# Fitting a minibinder around a tyrosine on a RelE/StbE toxin

A tyrosine on a helix is the landmark of this site on the target, a Bacteroidota addiction module toxin of the RelE/StbE family. All structures and binding effects described here are computed, not measured.

Target sequence: MKKIRYSTKAKKDLKKYRNDLQLMKALYDVLEKLANGTILPKEYKAHVLIGKYKDCMECHIKSNFLLIWIDTEHDVIEIVRIGSHSELF

Starting 67-residue binder: NNELSPEEDFELLDQQSDKMAKKIPGFKEKLEELKKKRNDPKARKKAKKLVKKSMDLLLELFEEKYQ

Here is the predicted structure of the unmutated complex.
């Protein structure tokens, strides 16, 4: 089981959305898959980013709700940002 | 804010009951009491509050393990 670590910005992002239970449940489902090493289903459109978040992974938790993370070689997943496309880019 | 439906609230609490019982004393007993009155508005309101607390704890479990 991989470990999850939230960046400072990701913690602030979470506070903005913590009352949206549909988004929080969707986030939890993805984090559990990542922590268990489960390959994300294709509908999440997981891919590597370039530019601003070079070498980070991105997926679509929901329509217009993105998760950006770094999957390290030491079984640690660092959550970089959580939010809408316009908020993160 | 997009809330879960009452049915989704109870489903989430059931799915996570073993984890929540370790963090919240009497969780399973409280959940069973609420389920007996699942159509009662007061019980639905209590279940929603319990979901909010449970979700916060579930997300914090990831952080606690990794600090």
């Amino acid at each position: 089981m991989k470990k999850i670590r939230y960046s400072t910005k990701a913690k602030k992002d979470l506070k903005k959305y913590r009352n949206d239970l549909q988004l929080m449940k969707a986030l939890y489902d993805v984090l559990e898959k990542l922590a268990n090493g489960t390959i994300l289903p294709k509908e999440y459109k997981a891919h590597v980013l370039i530019g601003k978040y070079k070498d980070c992974m991105e997926c679509h938790i929901k329509s217009n709700f993105l998760l950006i993370w770094i999957d390290t070689e030491h079984d640690v997943i660092e959550i970089v940002r959580i939010g809408s496309h316009s908020e993160l880019f | 804010n997009n809330e879960l439906s009452p049915e989704e609230d109870f489903e989430l609490l059931d799915q996570q009951s073993d984890k929540m019982a370790k963090k919240i004393p009497g969780f399973k007993e409280k959940l069973e009491e609420l389920k007996k009155k699942r159509n009662d508005p007061k019980a639905r309101k209590k279940a929603k509050k319990l979901v909010k607390k449970s979700m916060d704890l579930l997300l914090e479990l990831f952080e606690e393990k990794y600090q």

That tyrosine, target Y28, meets Q16 and K19 from the binder's helix 1 and L58, L59 and F62 from its helix 3. The binder's N-terminal loop runs along target N19 to Q22, and its C-terminal tail reaches target K3. Each mutant is made from the incumbent, the best design so far.

## E63N and Y66E

This mutant's affinity is estimated to be close to the starting design's. In helix 3, N63 keeps touching target Y6 but loses the salt bridge to target K11, while E66 in the tail lets go of target K3. New packing of binder L59 on target M24 may compensate. Neither substitution is kept.

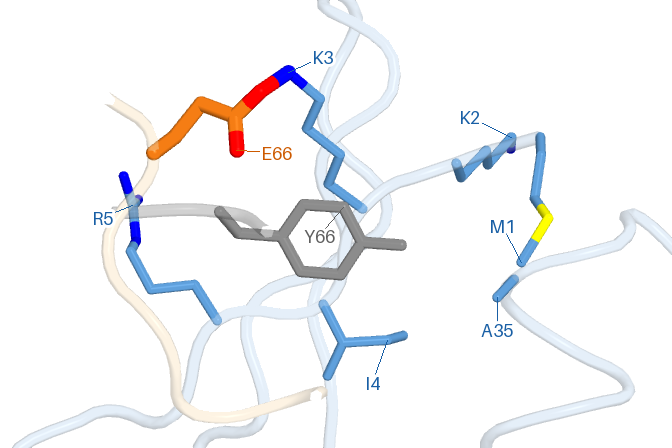
Y66E near target M1 to R5 and A35, with the old side chain gray, the new one orange and target residues blue. Here and below, any dashes link polar atoms that lie close in one sampled model; the text follows the consensus of the predictions, so the two can differ.

## N2H, E3H and D56N

Predicted affinity is diminished. The original loop residues hydrogen-bond through their backbone to target L21 and Q22, and binder D56 pairs with target R18. Neutralizing that aspartate may be costly, but the mutant cannot be placed reliably.

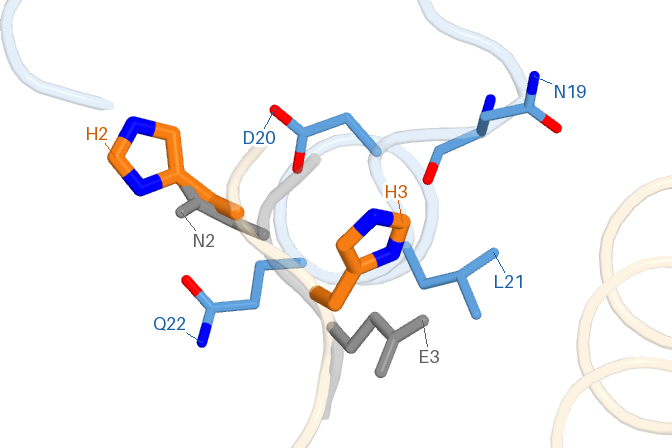
N2H and E3H beside target N19, D20, L21 and Q22.

## K19H and E63L

With these substitutions, the modelled binder appears to bind far less tightly. Both remove salt-bridging charges: K19 pairs with target E32, and E63 with target K11. Since E63N was tolerated in its pair, suspicion falls on H19 or the leucine itself, though no dependable pose settles it.

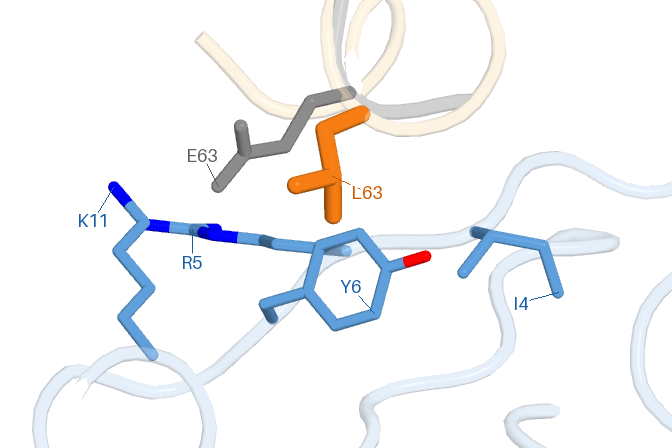
E63L, laid onto the earlier design's pose, near target I4, R5, Y6 and K11.

## L58I

In predicted binding, L58I is a step backward. The leucine rests against target Y28. Isoleucine is just as hydrophobic but branches nearer the backbone, which may suit this helical position less well; its contacts are uncertain.

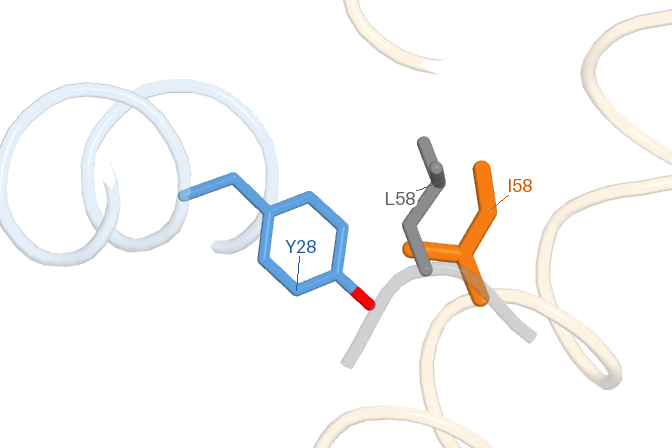
L58I beside target Y28.

## D9T and Y66L

One would expect this mutant to bind more weakly than the incumbent. D9, in helix 1, has no stable partner on the target, whereas Y66 lies against target K3. Without a trustworthy pose, the contacts do not explain the loss.

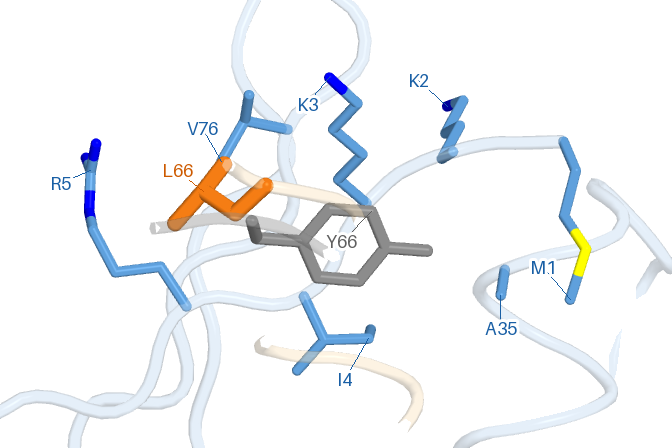
Y66L near target M1 to R5, A35 and V76.

## Y66L

The affinity of Y66L alone is estimated to be higher, and it becomes the incumbent. Leucine keeps the contact with target K3 and adds target R5, perhaps fitting along their aliphatic stems. That implicates D9T in the previous loss, possibly because threonine is a poor helix former.

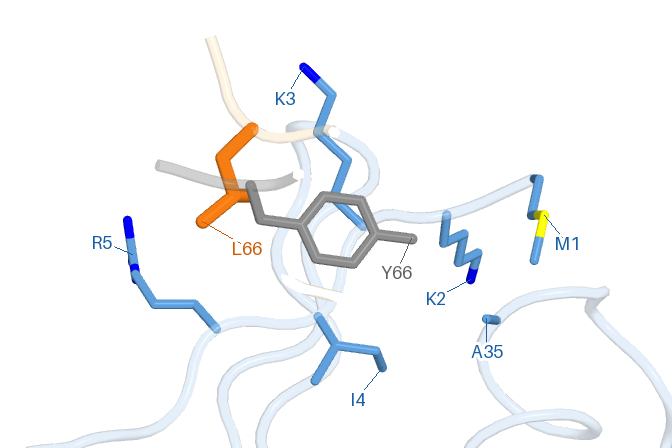
Y66L with target M1 to R5 and A35.

## L58N

Predicted affinity falls sharply. A small polar amide replaces the leucine against target Y28, plausibly leaving the ring with too little hydrophobic cover in this background. No reliable complex emerges to confirm that.

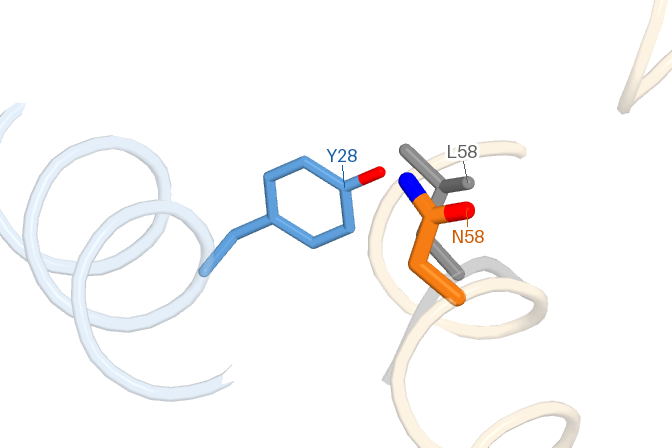
L58N next to target Y28.

## L12F, K52A and L58D

With this trio, the modelled binder appears to bind much less tightly. L12, K52 and L58 originally touch target K25, L21 and Y28, respectively. A carboxylate beside the ring is the likeliest problem, but the pose is unresolved and the substitutions cannot be separated.

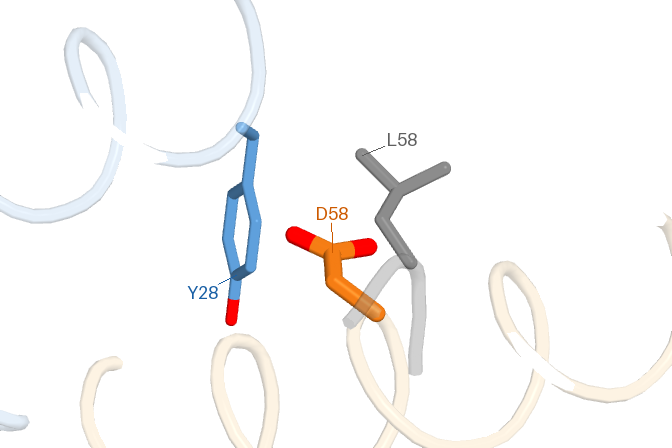
L58D beside target Y28.

## K53R and M55L

In predicted binding, this helix 3 pair is an improvement, and both are carried forward. Position 53 makes no lasting target contact before or after. L55 retains methionine's packing on target M24 and K25 but not Y28, and binder E63 gains a hydrogen bond to the backbone of target Y6. The less flexible leucine may seat the helix better, though neither substitution is tested alone.

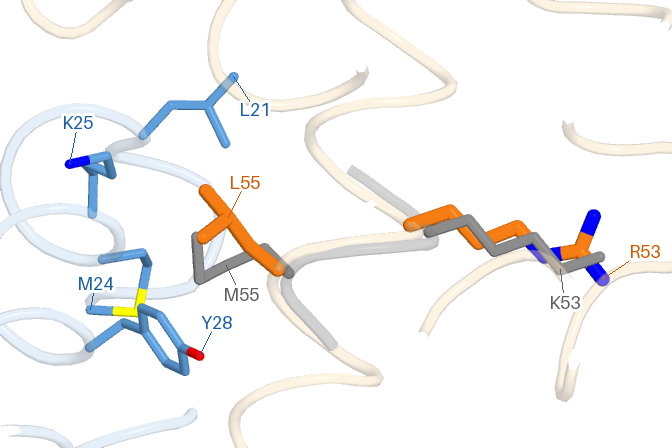
M55L and K53R with target L21, M24, K25 and Y28.

## L58N on the R53, L55 background

One would expect L58N to bind far more weakly here too. The incumbent's L58 still leans on target Y28, and the updated helix apparently does not make up for replacing it. The mutant's placement is again uncertain.

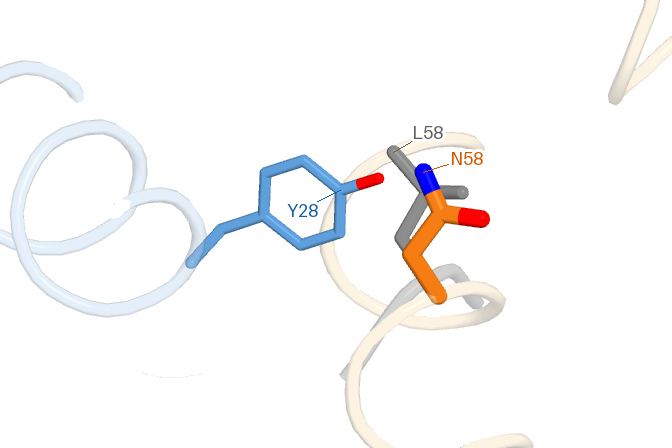
L58N and target Y28.

## E3Q and K65G

This mutant's affinity is estimated to be higher, making it the incumbent. Q3 keeps its backbone hydrogen bond to target Q22, adds a bond to the backbone of target N19 and packs against target L21. G65 gives up only glancing contacts with target M1 and K3, while binder E63 loses its recent hydrogen bond. A better-anchored N-terminal loop is a reasonable explanation, but glycine may contribute.

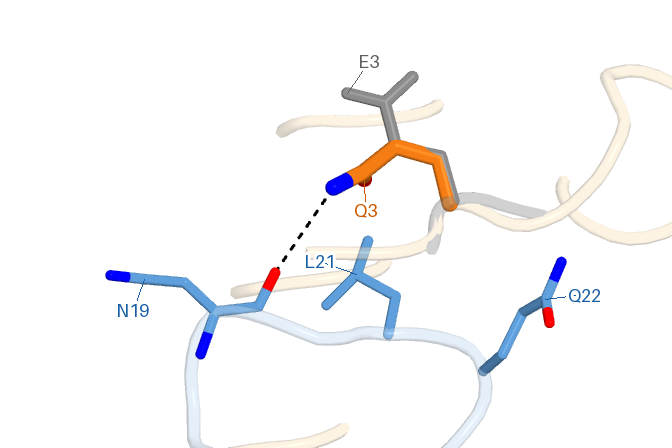
E3Q beside target N19, L21 and Q22.

## L4E and E63A

Predicted affinity is greatly diminished. L4 nestles among target L21, Q22 and K25, whereas glutamate holds none of them, and binder N1 and N2 lose contacts too. The loop probably needs its hydrophobic anchor, although A63 also forfeits the salt bridge to target K11.

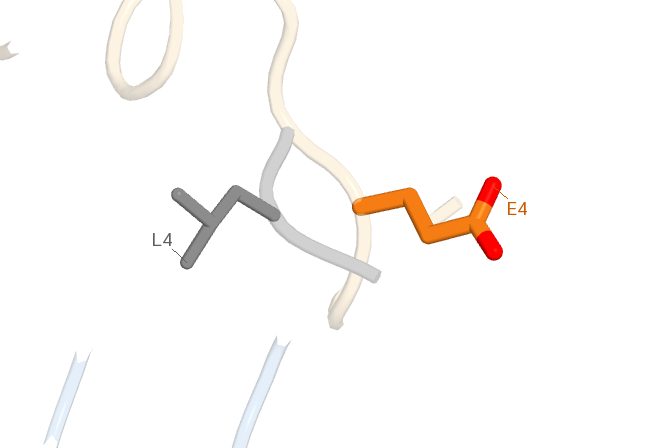
L4E, with the old binder laid onto the new pose and no target residue close enough to draw.

## K49Q and L58D

With these helix 3 substitutions, the modelled binder appears to bind far less tightly and has no well-defined pose. K49 has no steady target partner, so charge introduced beside target Y28 is the more probable cause.

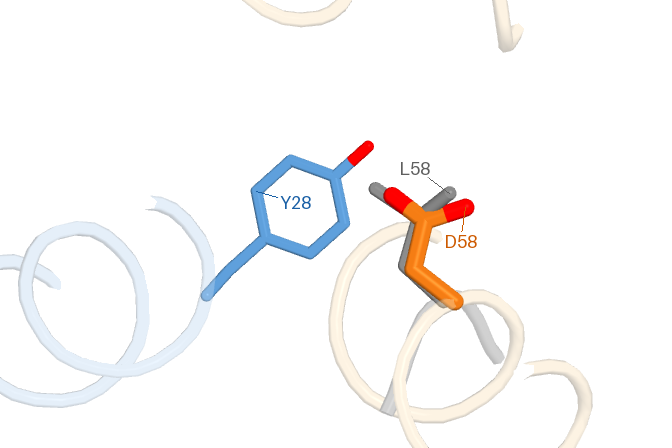
L58D next to target Y28.

## K52G and L58S

In predicted binding, this is a large step backward. K52 touches target N19 and L21, while glycine only grazes L21. S58 still meets target Y28, but binder N1 and N2 lose contacts. Two small residues with low helix propensity may weaken both the packing and helix 3 itself.

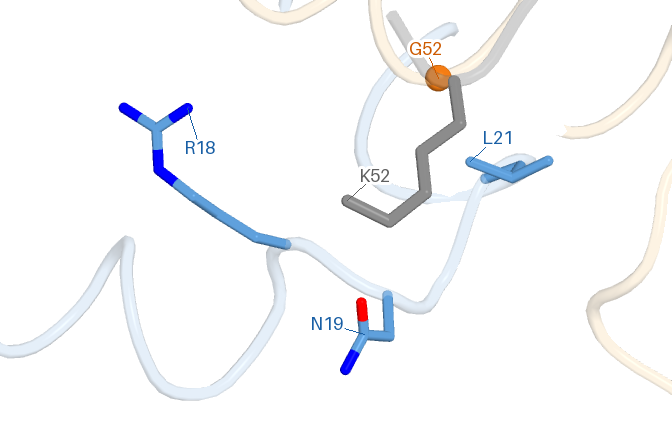
K52G near target R18, N19 and L21.

## D56T and L59V

One would expect this mutant to bind much more weakly. T56 loses the salt bridge to target R18. V59 keeps target Y6 and Y28 but trades target L27 for L14 and M24, and the binder's N-terminal loop sheds hydrogen bonds. The lost charge pair and two β-branched residues in a helix could both matter.

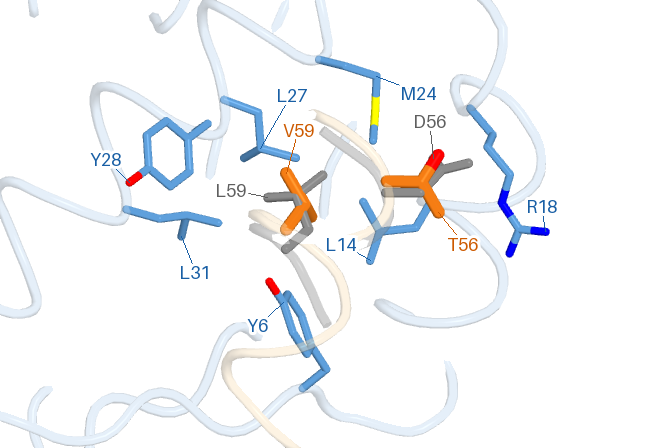
L59V and D56T among target Y6, L14, R18, M24, L27, Y28 and L31.

## K52A and L58D

This mutant's affinity is estimated to be far below the incumbent's. Alanine removes a positive charge close to target R18, which ought to be welcome, but aspartate beside target Y28 presumably outweighs any relief. The structure is too uncertain to check.

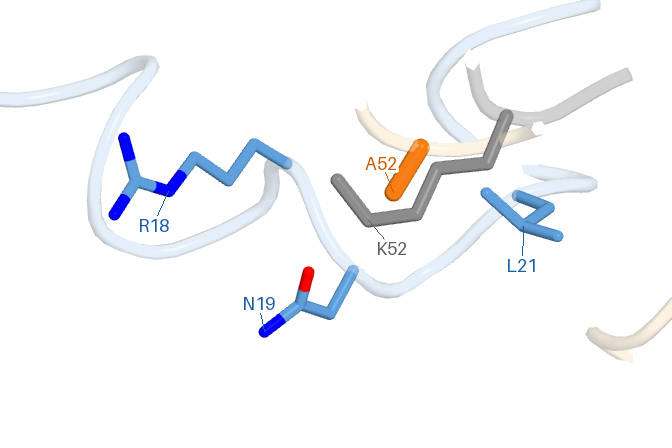
K52A near target R18, N19 and L21.

## L12F, K52A and L58N

Predicted affinity improves, and all three substitutions are kept. In helix 1, F12 retains target K25 and now reaches target Y28. A52 still touches target L21 without putting a like charge near target R18. N58 stays against target Y28, and binder L55 rejoins it there, although binder Q16 loses its packing on the ring and K19 its salt bridge to target E32.

L58N alone was twice a heavy predicted loss, so context matters. Phenylalanine may supply the hydrophobic cover that asparagine withdraws, but no mutant isolates its role.

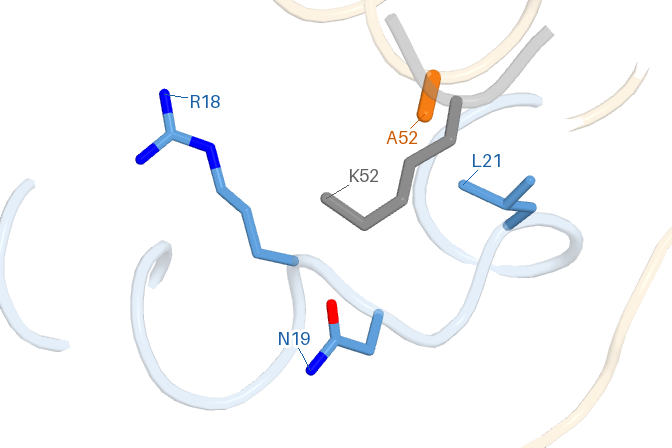
K52A with target R18, N19 and L21.

## L4H and L66F

With this pair, the modelled binder appears to bind far less tightly, and no credible pose is found. In the incumbent, L66 no longer holds a steady target contact, while L4 still sits against target L21, Q22 and K25. As with L4E, losing that anchor is the likelier cause.

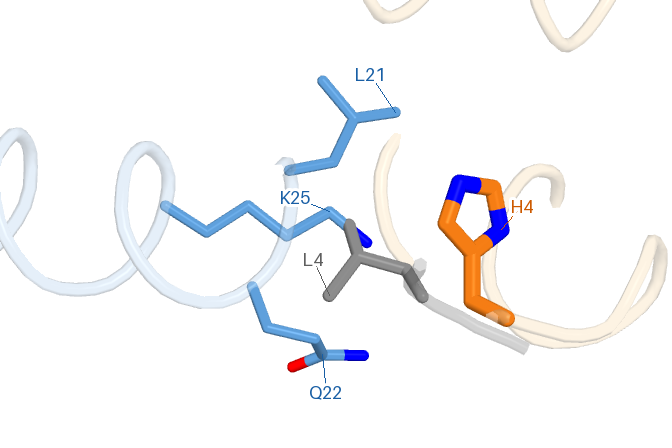
L4H beside target L21, Q22 and K25.

## The final design and what the target wants

The best design carries E3Q, L12F, K52A, K53R, M55L, L58N, K65G and Y66L. It is predicted to bind far better than the start, with a confidently modelled interface.

Final sequence: NNQLSPEEDFEFLDQQSDKMAKKIPGFKEKLEELKKKRNDPKARKKAKKLVARSLDLNLELFEEGLQ

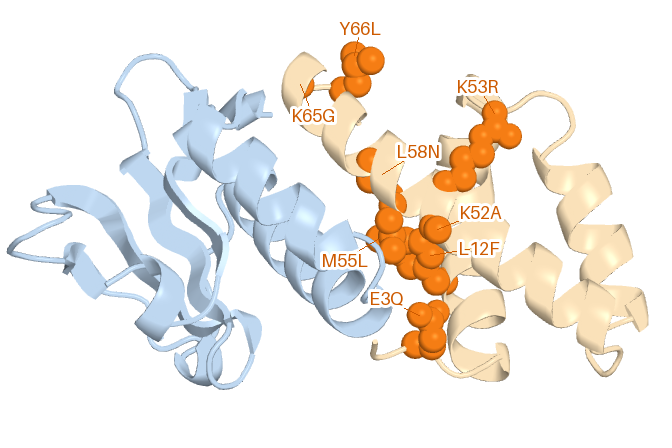
The final complex, with the target pale blue, the binder pale orange and side chains that differ from the start as orange spheres.

The predictions favor enclosing target Y28 with hydrophobic side chains, here binder F12, L55 and F62, while Q16 and K19 hydrogen-bond to it. Binder L59 and F62 also tie helix 3 to target Y6 and I4 through backbone hydrogen bonds. Around target L21, they favor a binder loop with backbone pairing at N2, glutamine at 3 and leucine at 4. Near target R18, they favor aspartate at binder position 56 and, alongside F12 and N58, alanine at 52. In the tail, leucine is preferred to tyrosine at 66, though its contacts do not persist.

The predictions argue against polar replacements for binder L4, neutralizing D56, and adding glycine or β-branched residues to the binding face of helix 3, although most of that evidence comes from combined substitutions. At binder position 58, every mutant carrying aspartate fares badly, and asparagine is favored only together with F12 and A52.